Recognition of an XRE-family helix-turn-helix domain by a designed minibinder

A binder for this site must cover a patch of aliphatic and aromatic side chains while accommodating the polar groups, charges and exposed backbone around it. The target is the XRE-family helix-turn-helix domain of a DNA-binding transcriptional regulator from Cyclobacteriaceae. All structures and outcomes described here are computed predictions, not laboratory measurements.

Target sequence: MNSKEQFGNKLTELRKGRNLTQVQLAERSGLDRPYISGIEQGKRNVSLEVIAKLAQALEIEIKTFFEE

Starting binder, 93 residues: MTAEDINKMIEDGVPKEEIVAKMIKAMDEDDPDFLLNFPKPSKEVIEKSIDILAEAIVVEGPRVAGDPEKNDRRFEALSAAIKRQNALLKALQ

Predicted starting complex, target first:
């Protein structure tokens, strides 16, 4: 599994653990839903700038994305 | 700059902000060896290295935002480094 697929899977796990839809995560992070959907499907790389926004929206530390 | 250089700075009590600034500068000049080979230091040094790597993501993000190729290289390198350090930390627990 490549890095974008791993990050996407982890993002889905963390988002669902917070009981958030993709739309709700988009609203909280200032991103659009298609962008989040593409990341979660492993179809696009996340930019480094977006990782910080997602961590803040999920109320987690950045390192959590990279914990197995 | 090597992972050993970073570990020594952590052990010497160099402030996180200063270490991150040096890492960012090194990443501008050459491939960052410190993202490939972290020796296994104490638990405290591993934990601090994870915090430092996460802060490097925050600082580097705006710097590479206009360069998708560099962004992808830095994402791959930083994510691999953090995952390696997390695995080392987990192995100690």
């Amino acid at each position: 599994m490549n890095s974008k697929e791993q990050f996407g899977n982890k993002l889905t796990e963390l988002r669902k653990g917070r009981n958030l839809t993709q739309v709700q995560l988009a609203e909280r992070s200032g991103l659009d839903r298609p962008y989040i959907s593409g990341i979660e499907q492993g179809k696009r790389n996340v930019s480094l700038e977006v990782i910080a926004k997602l961590a803040q929206a999920l109320e987690i530390e950045i390192k959590t994305f990279f914990e197995e | 700059m090597t992972a050993e250089d970073i570990n020594k700075m952590i052990e010497d009590g160099v402030p996180k902000e200063e270490i991150v600034a040096k890492m960012i500068k090194a990443m501008d000049e050459d491939d960052p060896d410190f993202l490939l080979n972290f020796p296994k230091p104490s638990k405290e040094v591993i934990e601090k290295s994870i915090d430092i790597l996460a802060e490097a993501i925050v600082v580097e993000g705006p710097r590479v935002a206009g360069d998708p190729e560099k962004n992808d290289r830095r994402f791959e390198a930083l994510s691999a480094a953090i995952k390696r350090q997390n695995a080392l930390l987990k192995a100690l627990q």

The nonpolar patch comprises target F7, V46, L48, I51, I62 and F66, bordered by target S3, Q6, N45 and K63. The binder meets it with helices 4 and 5. Every mutation is in the binder, and each mutant is made from and compared with the template, meaning the best design so far.

1. N86Y replaces a helix 5 asparagine that hydrogen-bonds to the backbone of target F66. The mutation is predicted to be beneficial and enters the template. The tyrosine bonds to the backbone of target K63 instead and lies against target F66 and E67, while binder D51 gains a salt bridge to target K63. The advantage probably comes from adding a broad packing surface while keeping a hydrogen-bonding group.

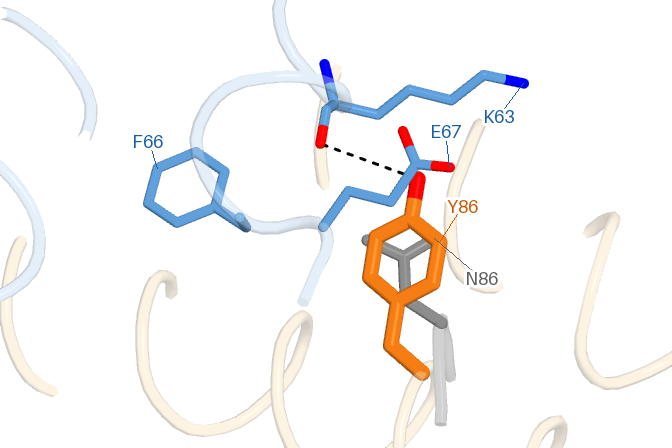
N86Y beside target K63, F66 and E67, with the old side chain gray, the new one orange and target residues blue. These views use one predicted model apiece and draw its polar contacts as dashes; the text counts only contacts that most of the models share.

2. A54L, E76H and Y86L alter three contacts: A54 in helix 4 rests on target I62, E76 in helix 5 hydrogen-bonds to target S3, and Y86 engages target K63, F66 and E67. The mutant is inferior by the score. It cannot be placed reliably on the target, so crowding at position 54 and lost hydrogen bonds at the other two are only possible explanations.

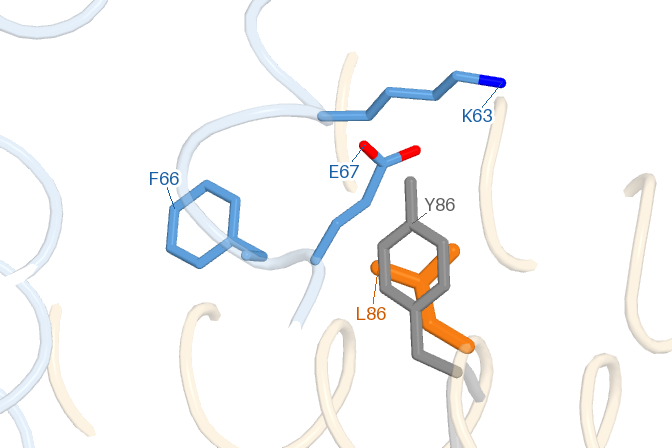
Y86L with target K63, F66 and E67.

3. D72P and F75W both fall in helix 5, where D72 hydrogen-bonds to target N45 and F75 sits among target S3, F7, V46, L48 and I51. The pair is predicted to be strongly deleterious, and the binding geometry becomes uncertain. Proline may disturb the helix, and tryptophan may be too large for the space that phenylalanine fills.

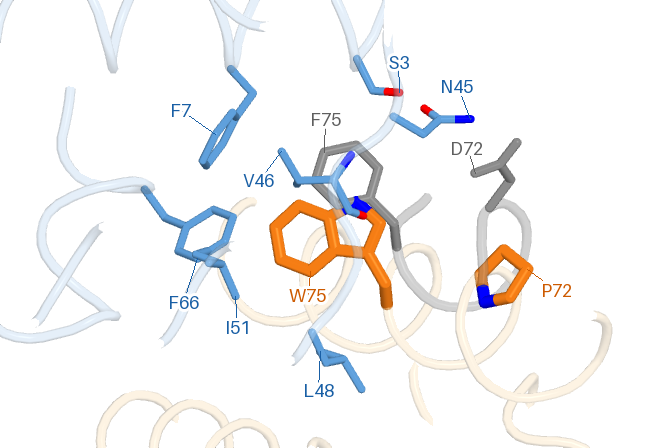
F75W and D72P amid target S3, F7, N45, V46, L48, I51 and F66.

4. D72A and K83R change two polar residues of helix 5, which hydrogen-bond to target N45 and Q6, respectively. The predicted effect is neutral, and the template stands. A72 only grazes target N45, while R83 lies against target Q6 and keeps the lysine's contact with target F66. Neither hydrogen bond appears essential, although a gain at one position could hide a loss at the other.

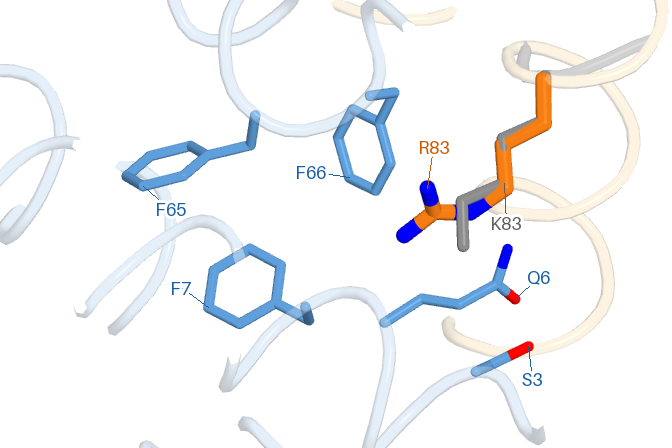
K83R near target S3, Q6, F7, F65 and F66.

5. E76Y, made alone, exchanges the glutamate bonded to target S3 for an aromatic residue. It is predicted to be deleterious, and no dependable arrangement of the complex emerges. A flexible carboxylate probably suits this small polar partner better than a bulky ring does, a reading consistent with the mutant containing E76H.

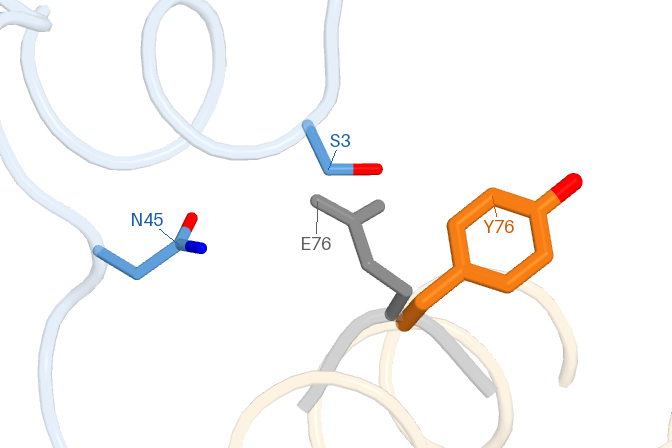
E76Y beside target S3 and N45.

6. G61I and P62K in helix 4 accompany F75R. G61 lightly touches target L48 and E49, P62 rests against target E49, and F75 occupies the nonpolar patch. By the score this mutant is far inferior, and its contacts cannot be assigned with confidence. Burying a charged arginine among hydrocarbon side chains is a likely cost, though the helix 4 mutations may contribute.

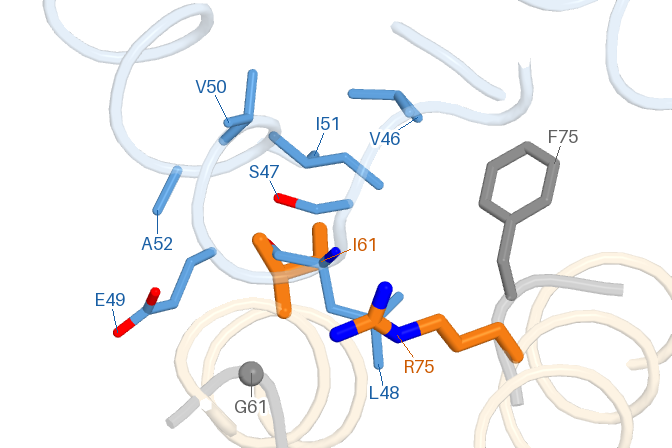
F75R and G61I, overlaid on the template's pose, with target residues V46 through A52.

7. D12A in helix 1 and A77V in helix 5, at positions without lasting target contact, join K83R, which replaces the lysine touching target Q6 and F66. The combination is superior by the score, and all three mutations are carried forward. R83 again packs against both target residues without the hydrogen bond to Q6, while A12 and V77 stay out of the interface. These contacts do not explain the gain or single out its source.

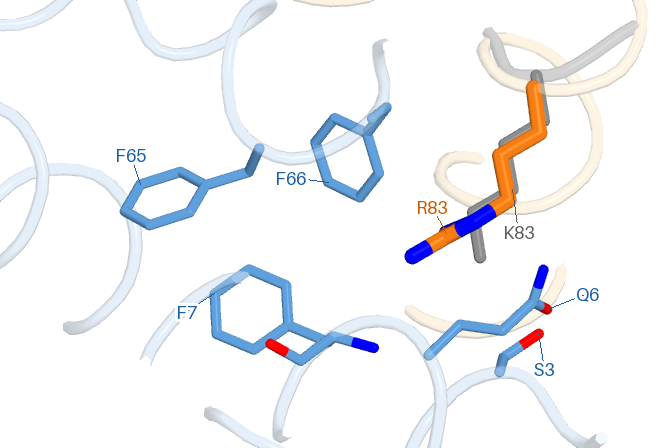
K83R with target S3, Q6, F7, F65 and F66.

8. N71D, F75L and I82V run along helix 5. N71 touches target S47 and bonds to the backbone of target L48, F75 contacts target S3, K4, F7, N45, V46, L48 and I51, and I82 leans on target F66. Together the mutations are predicted to be strongly deleterious, leaving the binder's placement in doubt. The smaller nonpolar side chains may underfill the interface, and aspartate lacks the hydrogen-bond donor of the asparagine amide.

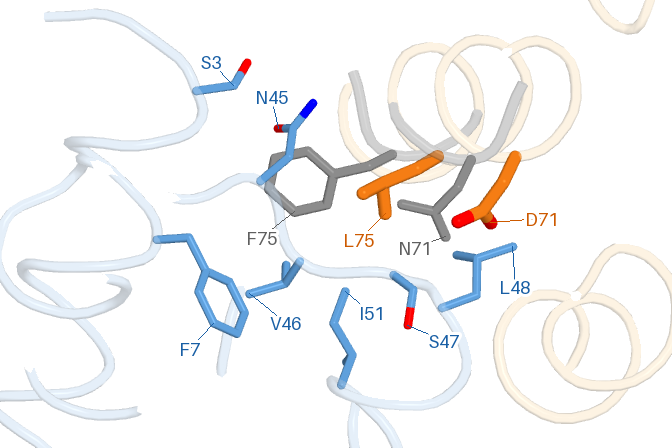
F75L and N71D among target S3, F7, N45, V46, S47, L48 and I51.

9. L78Y enlarges a helix 5 residue that only brushes target L48 in this template. The mutant is inferior by the score and is set aside. Y78 packs against target L48, but binder E60 and F75 both lose their contact with that leucine. In this background, the new contact may not repay those it displaces.

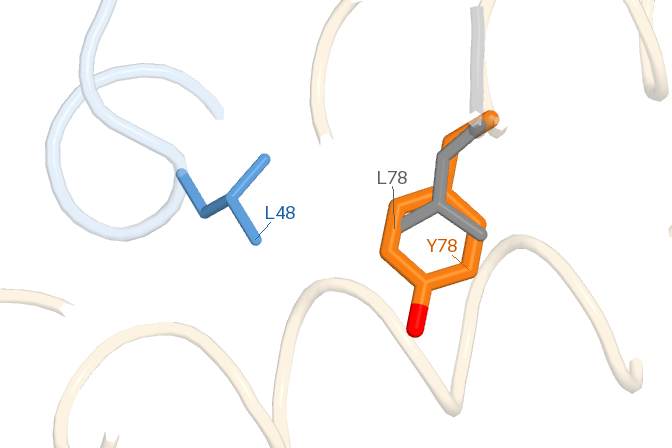
L78Y beside target L48.

10. D30G changes a loop residue with no persistent target contact, and V58K changes a helix 4 valine at the fringe of target I62. The prediction is that the pair is deleterious. G30 remains outside the interface and K58 remains marginal, so the contacts offer no explanation. A looser loop or a charge near nonpolar surface might be responsible.

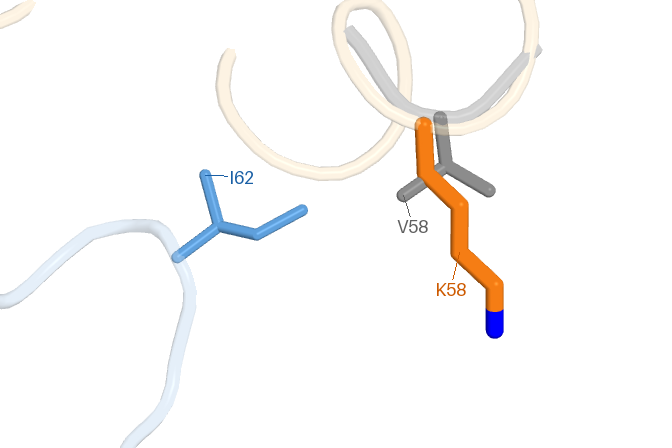
V58K near target I62.

11. N7L and M9L lie in helix 1, outside the interface, while R74Y replaces a helix 5 arginine that grazes target L48. This set is predicted to be deleterious. Y74 makes no more contact than the arginine did, and binder E60 and F75 cease to pack against target L48. That lost packing may matter, but it cannot be traced to one mutation.

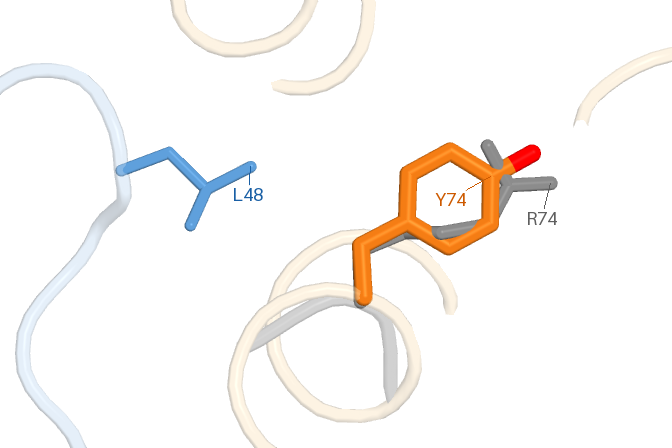
R74Y near target L48.

12. E55L and R63K in helix 4 and A80K in helix 5 replace residues that have no stable contact with the target. The mutant is far superior by the score and becomes the template. Its interface changes little: K80 just reaches target S3, L55 and K63 of the binder remain unengaged, and binder E60 leaves target L48. The contacts do not account for so large a gain, which might reflect altered charge balance or packing within the binder.

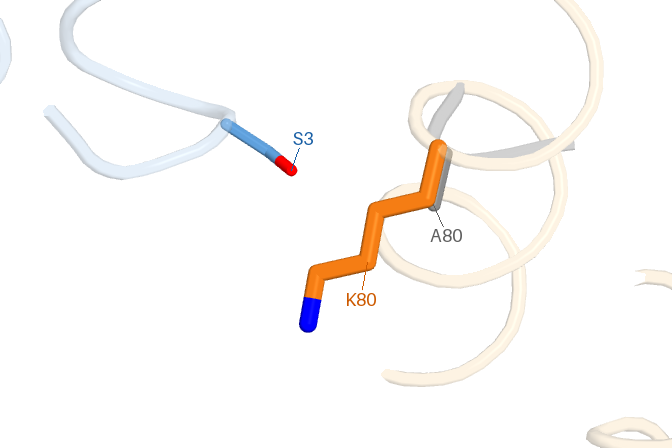
A80K beside target S3.

13. D30G, V58K and R74Y are combined on the new template, where D30 is off the interface and V58 and R74 lightly touch target I62 and L48, respectively. The result is inferior by the score. The new side chains engage the target no further. Binder A54 gains contact with target K63, but binder N71 loses a hydrogen bond to the backbone of target V46, which may be part of the cost.

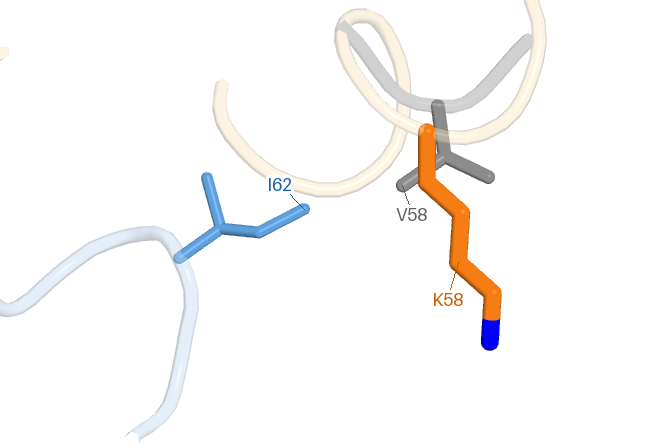
V58K with target I62.

14. L78Y is made alone on the current template, whose leucine still only skims target L48. Here it is predicted to be neutral and is not retained. Y78 packs against target L48 as binder F75 gives up that contact, and binder P62 settles against target E49. The difference from mutant 9 suggests that the value of this exchange depends on the surrounding sequence.

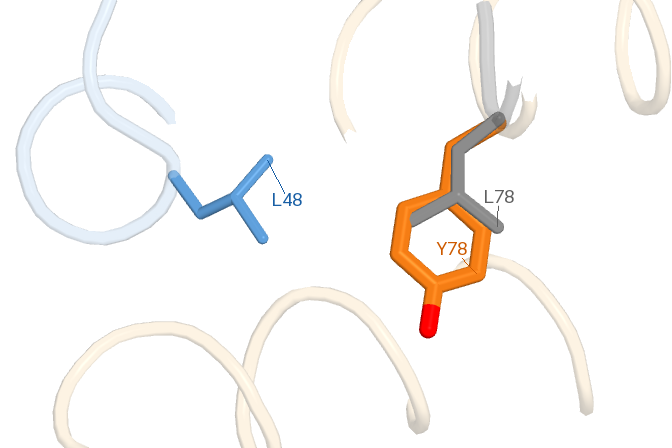
L78Y with target L48.

15. V20A, at a helix 2 position outside the interface, accompanies V58K and L78Y, whose original residues graze target I62 and L48, respectively. The three are neutral by the score, leaving the template unchanged. Y78 again takes over target L48 from binder F75, and binder A54 gains target K63, while A20 and K58 add no contact. Small opposing effects may cancel.

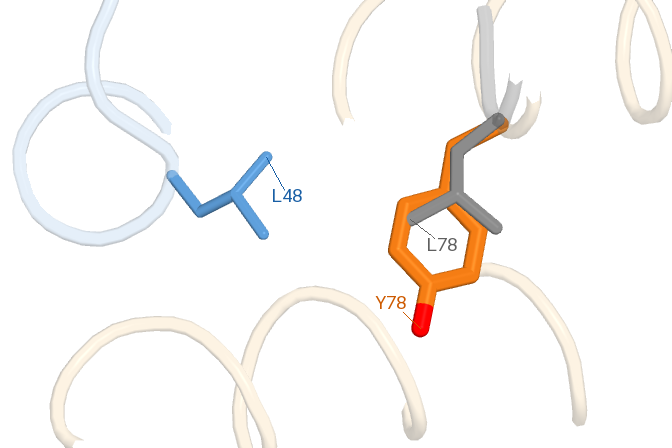
L78Y next to target L48.

16. D51I and P62L alter helix 4. D51 forms a salt bridge with target K63 but also lies near the like-charged target E61, and P62 has slight contact with target E49. The mutations are predicted to be deleterious. I51 makes no lasting contact, L62 stays marginal, and binder E60 replaces binder V64 against target L48. Losing the salt bridge plausibly outweighs any relief of repulsion, although P62L may share the cost.

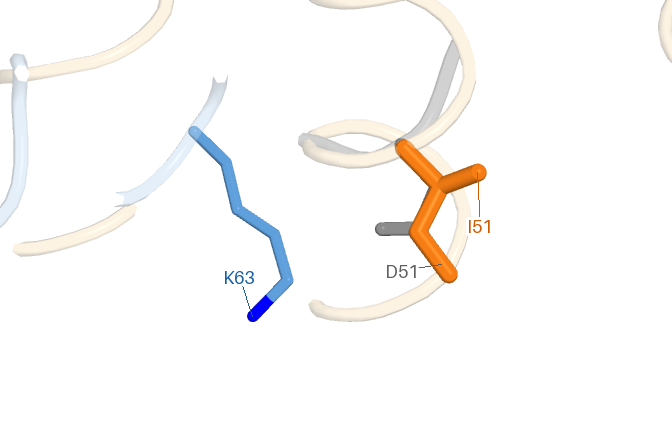
D51I near target K63.

17. P41A replaces a loop proline outside the interface, and L78Y replaces the leucine at the edge of target L48. The pair is predicted to be beneficial, and both mutations enter the template. Y78 once more packs against target L48 in place of binder F75. Because L78Y alone is neutral on the same template, the gain points to P41A, at least alongside Y78. A41 has no steady contact, so its effect is presumably indirect, perhaps through loop geometry.

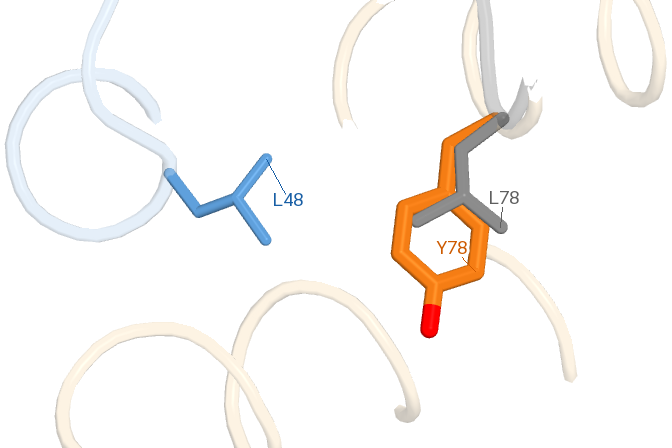
L78Y alongside target L48.

18. F75W, now alone, enlarges the ring that lies against target S3, K4, F7, V46 and I51. The mutant is far inferior by the score. W75 keeps target F7, V46 and I51, reaches target L48 and F66, and hydrogen-bonds to target N45. However, it leaves target S3 and K4, and binder N71 loses its bond to the backbone of target V46. The larger ring probably gains its contacts by disturbing the fit around it.

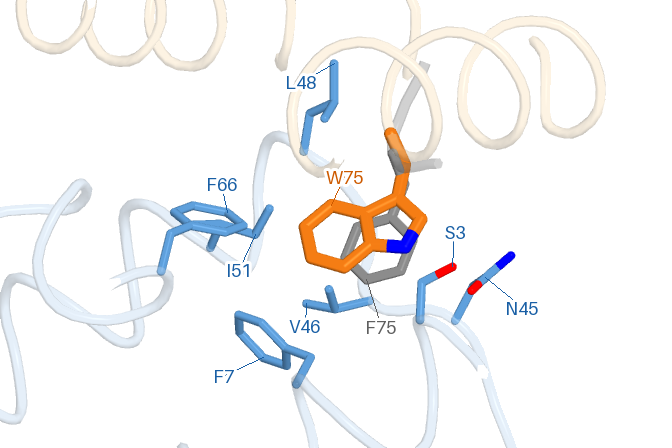
F75W among target S3, F7, N45, V46, L48, I51 and F66.

The best design overall is mutant 17, which carries D12A, P41A, E55L, R63K, A77V, L78Y, A80K, K83R and N86Y. It is far superior to the starting binder by the score, and its interface is predicted with confidence.

Final sequence: MTAEDINKMIEAGVPKEEIVAKMIKAMDEDDPDFLLNFPKASKEVIEKSIDILALAIVVEGPKVAGDPEKNDRRFEVYSKAIRRQYALLKALQ

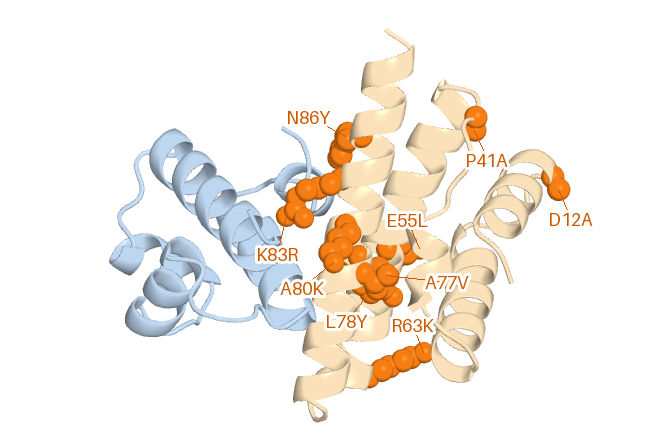
The whole final complex, with the target pale blue, the binder pale orange and side chains that differ from the start as orange spheres.

For this target, the predictions favor a closely fitted nonpolar center. Binder F75 covers target F7, V46 and I51, and every mutant that replaces it fares far worse, though only tryptophan is tested alone. Binder I57, never varied, spans target L48, I51, I62 and F66, supported by binder A54 on target I62, V64 on target L48, and S79 and I82 on target F66. Binder position 78 accepts leucine or, in some backgrounds, tyrosine.

Around this center, the predictions favor side chains matched to the target's polar groups. Binder Y86 combines packing with a backbone hydrogen bond, the amide of binder N71 bonds to the backbone of target V46 and L48, and the carboxylates of binder E76 and D51 pair with target S3 and K63. Binder position 83 tolerates lysine or arginine.

The predictions discourage resizing or charging binder position 75, placing a ring at 76 and, less certainly, removing the acid at 51 or combining D30G with V58K. Positions outside the interface also deserve attention, since the largest predicted step forward comes with almost no new contact.